Mutational analysis of a minibinder against a Demequina DUF4865 family protein

The target was a DUF4865 family protein from Demequina, possibly a single domain of it. Its binding site was mostly helical, with a nonpolar patch bordered by charged side chains, notably arginines. All structures and binding outcomes described here were computed, and none rests on an affinity measurement.

Target sequence: MIVLHCSVALPRDYDMARVRSRIAADGPAMDAAAGLVLFAHGVREAGSGGVGAHRYSQVSVWANTSRMGAYLWGVGGLERVRAQYGRVEVTVSPVAGLQLDRAAMPSATILEIVDGVADADTPLSRLGEAAKDAAAKAIKSRDVHAAIRGLDAQTGRTWACDIRTGLPRDSDGESFELVHLSAPAQP

Starting binder sequence: SDKFTEEEKEELDKERRKLLKEIEEAYKEYKEEHKGDTSDEYEDAVAEFEMLIPRLKHLIKVLKNNPDYTMEMFDENYGFIKKGFKKLLEKIN

Predicted complex (target, then binder):
Amino acid sequence: MIVLHCSVALPRDYDMARVRSRIAADGPAMDAAAGLVLFAHGVREAGSGGVGAHRYSQVSVWANTSRMGAYLWGVGGLERVRAQYGRVEVTVSPVAGLQLDRAAMPSATILEIVDGVADADTPLSRLGEAAKDAAAKAIKSRDVHAAIRGLDAQTGRTWACDIRTGLPRDSDGESFELVHLSAPAQP
Amino acid sequence: SDKFTEEEKEELDKERRKLLKEIEEAYKEYKEEHKGDTSDEYEDAVAEFEMLIPRLKHLIKVLKNNPDYTMEMFDENYGFIKKGFKKLLEKIN
């Protein structure tokens, strides 16, 4: 499985009601998409925590590269986001840990993202196990409805995402209001 | 304003349902012609068909069911769907 993170920074004076309206109208198109495990749309508005720009983040998990590719470089996927919003930052990572509570996921309100770098002294096999264990630990919280852990073995880059309820955490990561979540029953 | 008249909605609905039928039939024929194929090209084509179909089904539904859906939103989505199907047919023919 592969996790895709697409992120757009928008100026402080950008009409975020338009962003939210587009997500609400268009996001459900993916609710039944084959090969999609989940597709989350998160918005964070400027002024929160000293942030100078709005941010729109898409986090999606795909069964394989063909399914991800049909969105990422297919017509009307990333191309559409670039046409609507301009420059899009794209991160692709293998999924090293994943836990889902599909029954609870529709109630989630927060998308939380943490980028990191693995300790260079930690063996790769232990990093993979740690990713699985971190996802398993995260999903034990009744507030966490999905936990995604990406690991790039070549660079040591780590990527953590929790889809959750409750209050935003004061953490090293970024918290987004979850505007729409697609989680097809049969990825 | 960018809202559709009832006559325009009905004509667009007919056009979109015709396109949906064309895509679904093309997909069915492609799968029959390539029965047992496990190539990367086949898997990519299947993924593209199965991305386009739910997008077009959603577009048909949203125009009928969401009075706040604008002509701009429609033109963006429908344009990308038509372009995607045209490119997919060029790849598989």
């Amino acid at each position: 499985m592969i996790v895709l993170h697409c992120s757009v920074a928008l100026p402080r004076d950008y009409d975020m009601a338009r962003v939210r309206s587009r997500i609400a109208a268009d996001g459900p198109a993916m609710d039944a998409a084959a090969g999609l495990v989940l597709f989350a749309h998160g918005v964070r508005e400027a002024g929160s925590g000293g942030v100078g720009a709005h941010r729109y983040s898409q986090v999606s998990v795909w069964a394989n590269t063909s399914r991800m590719g049909a969105y990422l470089w297919g017509v009307g996927g990333l191309e559409r986001v670039r046409a609507q919003y301009g420059r899009v930052e794209v991160t692709v990572s293998p999924v090293a840990g994943l836990q889902l509570d599909r029954a609870a996921m529709p109630s989630a309100t927060i998308l939380e993202i943490v980028d990191g770098v693995a300790d260079a002294d930690t063996p790769l096999s232990r990093l993979g196990e740690a990713a699985k264990d971190a996802a398993a630990k995260a999903i034990k919280s009744r507030d966490v409805h999905a936990a995604i852990r990406g690991l790039d073995a070549q660079t040591g880059r780590t990527w953590a995402c929790d889809i959750r309820t409750g209050l935003p955490r004061d953490s090293d990561g970024e918290s987004f209001e979850l505007v729409h979540l697609s989680a097809p029953a049969q990825p | 304003s960018d809202k559709f008249t009832e006559e325009e909605k009905e004509e667009l609905d007919k056009e979109r349902r015709k396109l949906l039928k064309e895509i679904e039939e093309a997909y069915k024929e492609y799968k029959e012609e390539h029965k047992g194929d496990t190539s990367d090209e086949y898997e990519d084509a299947v993924a593209e068909f199965e991305m386009l179909i739910p997008r077009l089904k959603h577009l048909i539904k949203v125009l009928k069911n969401n009075p706040d859906y604008t002509m701009e939103m429609f033109d963006e989505n429908y344009g990308f769907i038509k372009k995607g199907f045209k490119k997919l047919l060029e790849k598989i023919n």

The 93-residue binder engaged the site mainly through helices 2 and 3. On helix 2, M51 lay against target M30, W62, A70 and Y71, while D44, A47 and E50 lined the stretch around target S66 and R67. Helix 3 faced target R18, R22, D26, E79 and R80.

(1) A47→V in helix 2 and E76→D in helix 3 were together predicted to strongly disfavor binding. A47 had rested against target S66 and R67; the bulkier valine kept only R67, and binder D44 lost its hydrogen bond to S66. The shorter D76 gave up a salt bridge to target R22 and a hydrogen bond to Q84. Either mutation could have been responsible, and the starting design was retained.

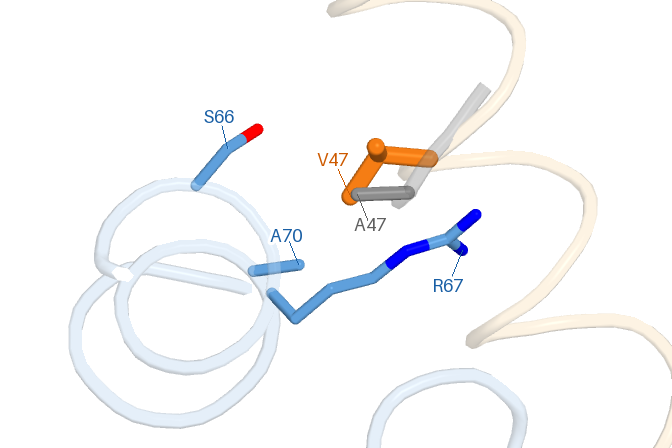
Binder A47→V near target S66, R67 and A70, with the old side chain gray, the new one orange and target residues blue. Only one of the repeated predictions is pictured each time, with dashes for its possible hydrogen bonds; the text counts only contacts that most of the models share.

(2) In the E48→T variant, the binder's predicted hold on the target was stronger. On helix 2, E48 had only grazed target A70, whereas threonine settled against G74. A compact, uncharged side chain probably suited the backbone exposed at this glycine. Although binder R55 lost a hydrogen bond to the target V75 backbone, this became the best design so far.

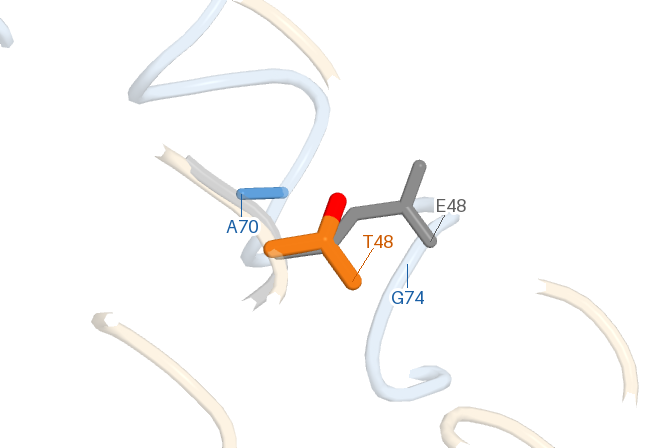
Binder E48→T beside target A70 and G74.

(3) The mutant carrying L52→Q in helix 2 and N77→D in helix 3 was classed as reducing predicted affinity. Q52 kept leucine's contact with target V75 and added hydrogen bonds to the A70 and V75 backbone. Position 77 traded hydrogen bonds with target D26 and R80 for salt bridges with R22 and R80 and a hydrogen bond to Q84. Losses elsewhere, including binder M51 against target V75, may have outweighed these polar gains. Neither mutation was kept.

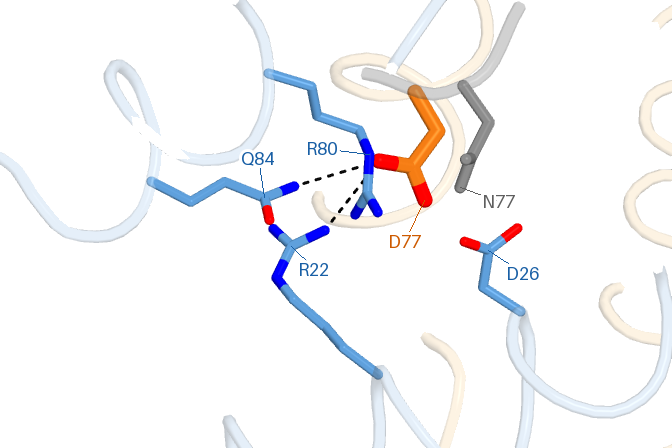
Binder N77→D among target R22, D26, R80 and Q84.

(4) N77→D alone was predicted to strongly disfavor binding. Asparagine had hydrogen-bonded to target D26 and R80, but the variant could not be placed reliably on the target. Replacing a hydrogen-bond donor with a negative charge beside D26 may have been costly in this background.

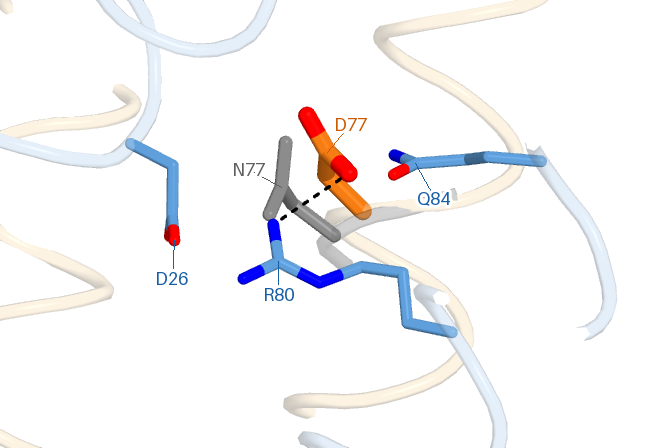
Binder N77→D with target D26, R80 and Q84.

(5) In the E72→D variant, the modelled hold on the target was weaker. From helix 3, glutamate had formed salt bridges with target R18 and R22. Aspartate had the same charge but made no persistent contact, suggesting that it lacked the reach. Binder E76 also lost its bridge to target R22.

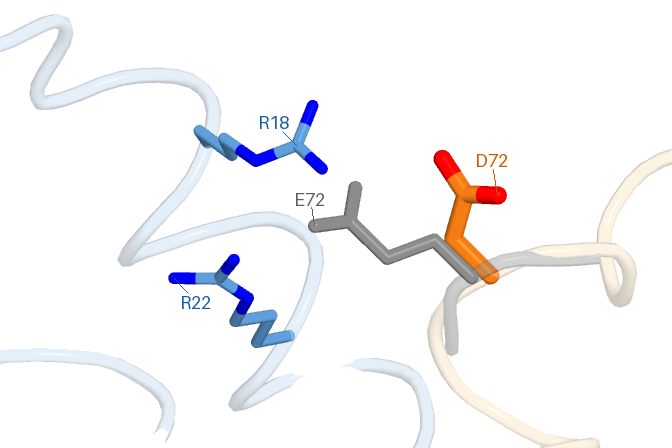
Binder E72→D with target R18 and R22.

(6) The E72→W mutant was predicted to be affinity-reducing. Tryptophan lay against target R22, but this apparently did not compensate for the salt bridges to R18 and R22. As with aspartate, binder V62 lost contact with target A25.

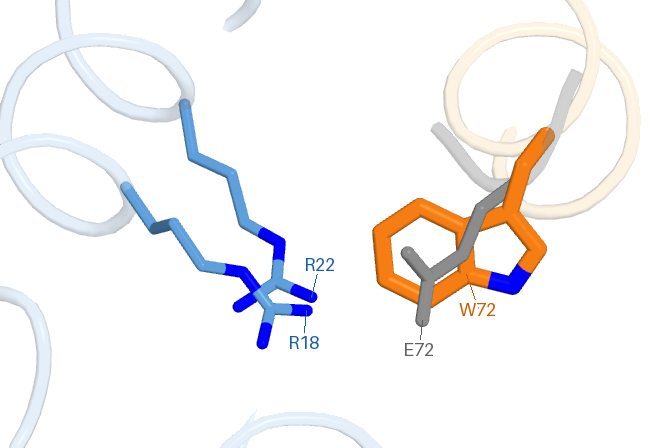
Binder E72→W with target R18 and R22.

(7) M51→V combined with F80→H was computed to disfavor binding severely. M51 had spanned target M30, W62, A70, Y71 and V75, while F80 on helix 3 had covered target G76, E79 and R80. No dependable binding arrangement emerged. Valine was plausibly too short for the nonpolar patch and histidine too polar to replace phenylalanine, but their effects were not separated.

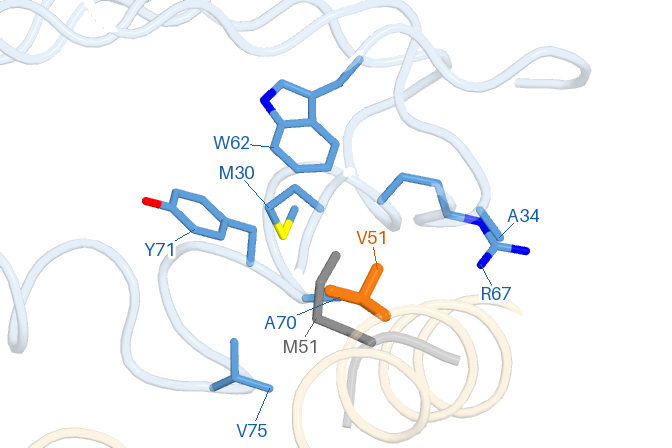
Binder M51→V, superimposed on the earlier design's pose, with target M30, W62, A70, Y71 and V75.

(8) In the E43→Q variant, the predicted hold was far weaker. E43, on helix 2, had only brushed target S66, and glutamine instead met G52. Binder A47, E72 and M73 lost contacts with target S66, R22 and S21, respectively. The local contacts did not explain so large an effect.

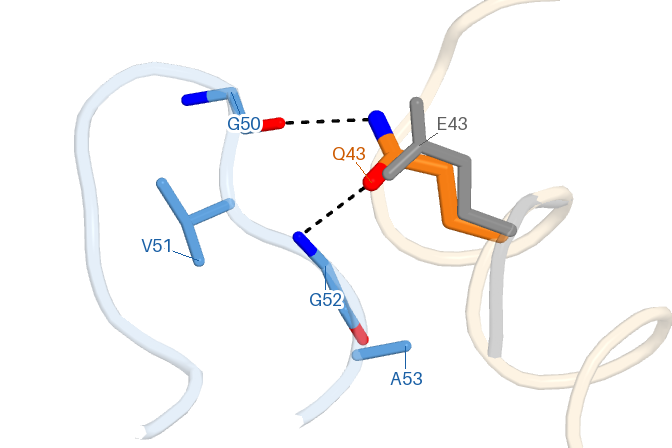
Binder E43→Q near target G50, V51, G52 and A53, with the old binder superimposed on the new pose.

(9) The E43→P mutant was predicted to be roughly affinity-neutral. Like glutamate, proline made only marginal contact with target S66. Binder E76 lost its bridge to target R22 but gained contact with R80. A negative charge at position 43 thus appeared dispensable, although proline was not carried forward.

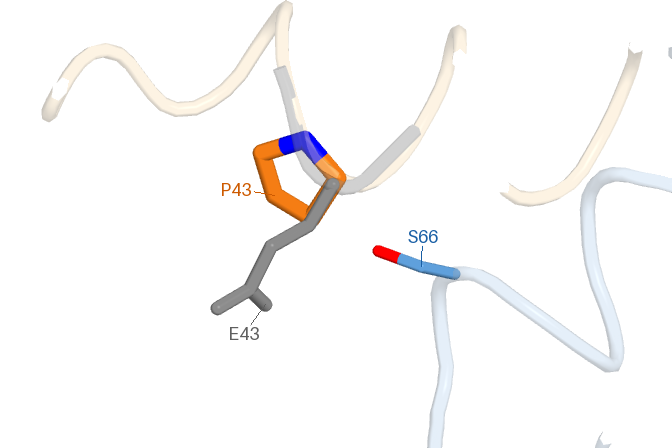
Binder E43→P beside target S66.

(10) L52→Y and R55→K, both in helix 2, were predicted to strongly disfavor binding. Both original residues had leaned on target V75. In the variant the binder shifted, leaving Y52 without a steady partner and K55 just skimming target A83 and Q84. Binder M51 also left V75, so lost packing around that valine was a plausible cause.

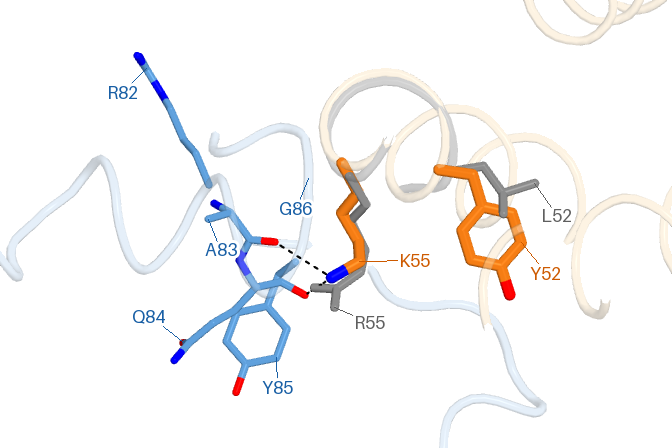
Binder R55→K and L52→Y near target A83 and Q84, with the old binder superimposed on the new pose.

(11) In the variant with R55→Y and N77→D, the predicted hold on the target was stronger. R55 had touched target V75 while placing a positive charge close to R80. Tyrosine removed that repulsion and lay across target A29, M30, V75 and R80. D77 exchanged asparagine's hydrogen bonds for salt bridges with target R22 and R80, despite the like charge of D26 nearby. Binder I81 gained contact with target V75, and binder E72 lost its bridges.

Only Y55 distinguished this design from variant 4, suggesting that an uncharged aromatic ring suited this largely nonpolar surface. Whether D77 itself helped was not tested. Both mutations joined E48→T in the best design so far.

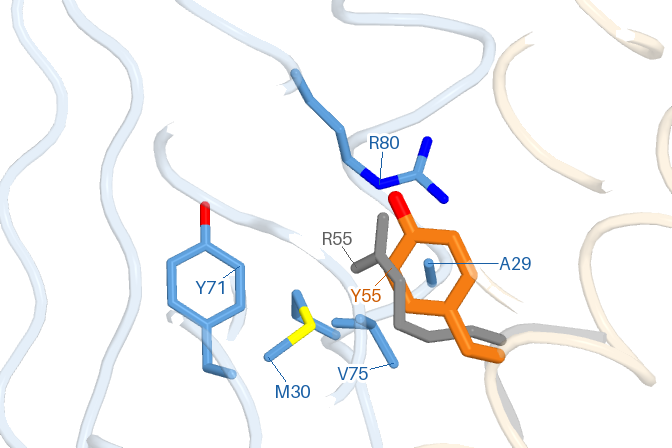
Binder R55→Y with target A29, M30, Y71, V75 and R80.

(12) The L52→Q, M73→D mutant was classed as sharply reducing predicted affinity. L52 had scarcely reached target G74 and V75, whereas Q52 contacted V75 and hydrogen-bonded to the A70 backbone. On helix 3, position 73 exchanged packing against target R22 for a salt bridge with R18. These gains apparently did not offset the contacts that binder M51, D77 and K83 lost with target V75, R22 and E79, respectively.

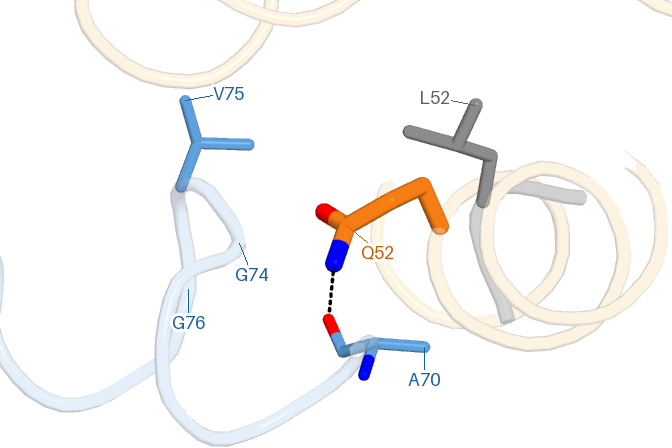
Binder L52→Q with target A70, G74, V75 and G76.

(13) F80→D was predicted to disfavor binding. The phenyl ring had rested on target E79 and R80, and aspartate instead formed a salt bridge with R80. Binder Y55 lost target M30, binder I81 lost target V75, and binder K83 lost its bridge to target E79. The ring's bulk probably helped to seat these neighbors.

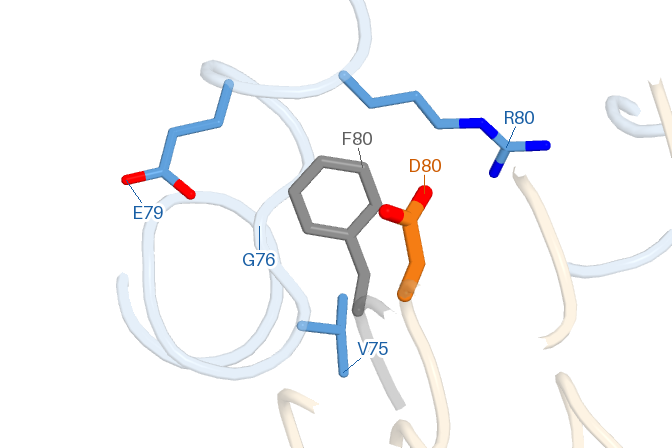
Binder F80→D with target V75, G76, E79 and R80.

(14) With E43→Q and A47→D, the computed hold on the target was far weaker. E43 had been at the fringe of target S66 and A47 against S66 and R67, but the variant gave no trustworthy complex. Aspartate may have fitted poorly in alanine's place despite the nearby arginine. However, E43→Q alone had already been very damaging in an earlier background.

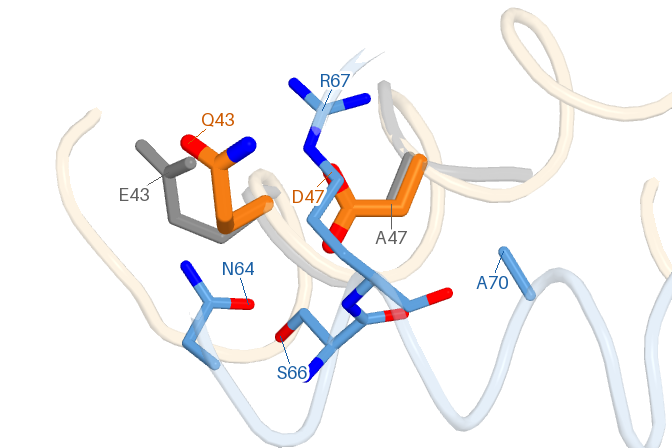
Binder A47→D and E43→Q, superimposed on the earlier design's pose, with target N64, S66, R67 and A70.

(15) The M73→D, I81→L mutant was predicted to be approximately affinity-neutral. D73 preserved methionine's packing against target R22 and added salt bridges with R18 and R22, while L81 met target V75 as isoleucine had. The new bridges may have done little more than repay the cost of removing water from the charges. Neither mutation was adopted.

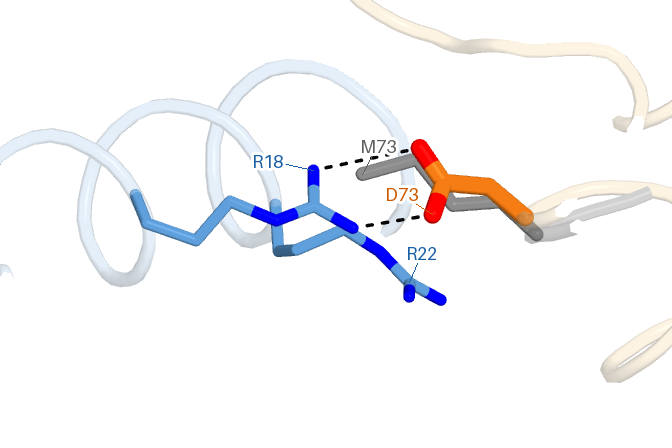
Binder M73→D with target R18 and R22.

(16) E50→V together with M51→Y was predicted to strongly disfavor binding. Valine forfeited the salt bridge to target R67 and only grazed A29 and A32. Tyrosine contacted target A29, M30 and V75 but not W62, A70 or Y71, which methionine had reached. The binder shifted, and its D44 and A47 contacts were lost. The missing charge, the rigid ring or both may have displaced helix 2.

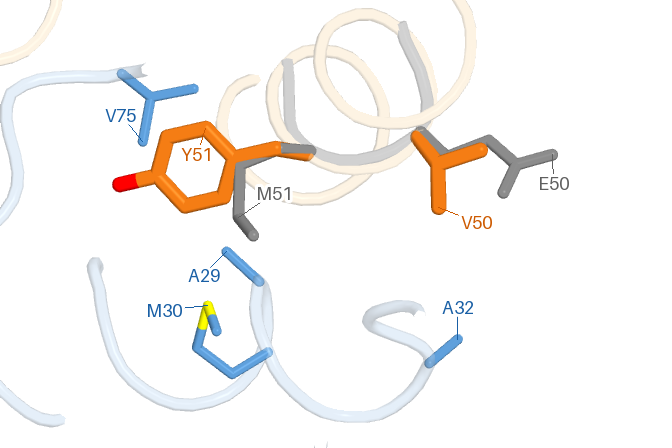
Binder M51→Y and E50→V near target A29, M30, A32 and V75, with the old binder superimposed on the new pose.

(17) In the L52→Q variant, the predicted hold was far weaker. Where leucine had made only glancing contact, glutamine pressed against target V75 and hydrogen-bonded to its backbone. Binder A47, M51 and Y55 lost target S66, V75 and M30, respectively. M51 parted from V75 in every Q52 variant, suggesting that glutamine disturbed the adjacent packing. The net cost evidently depended on context, since variant 3 had fared less poorly than N77→D alone.

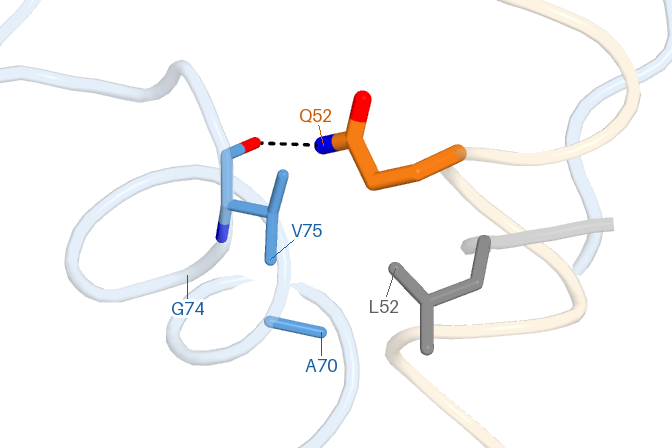
Binder L52→Q with target A70, G74 and V75.

The best design overall was variant 11, carrying E48→T, R55→Y and N77→D. It was predicted to bind better than the starting design, and its interface was modelled with confidence.

Final binder sequence: SDKFTEEEKEELDKERRKLLKEIEEAYKEYKEEHKGDTSDEYEDAVATFEMLIPYLKHLIKVLKNNPDYTMEMFDEDYGFIKKGFKKLLEKIN

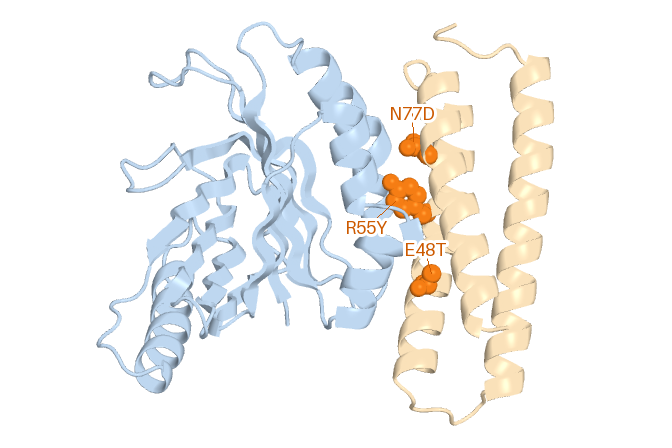
The final complex, with the target pale blue, the binder pale orange and the side chains changed by E48→T, R55→Y and N77→D as orange spheres.

Against this target, the predictions favored a binder that covered the nonpolar patch around target M30, W62, Y71 and V75. Flexible M51 and aromatic Y55 did so from helix 2, flanked by small A47, compact T48 and nonpolar L52. Helix 3 contributed aromatic F80 and an aliphatic side chain at position 81. Around this center, binder D44 paired with target S66, binder E50 with R67, binder H58 with the A25 backbone and binder K83 with E79. Binder D77 bridged target R22 and R80 but was part of an improvement only alongside Y55.

The predictions argued against glutamine at binder position 43 or 52, aspartate at 80, and aspartate or tryptophan at 72. Replacements of A47 or M51 also fared poorly, although these were tested only in pairs. In general, new hydrogen bonds and salt bridges were not favored when they came at the expense of packing on target M30 and V75.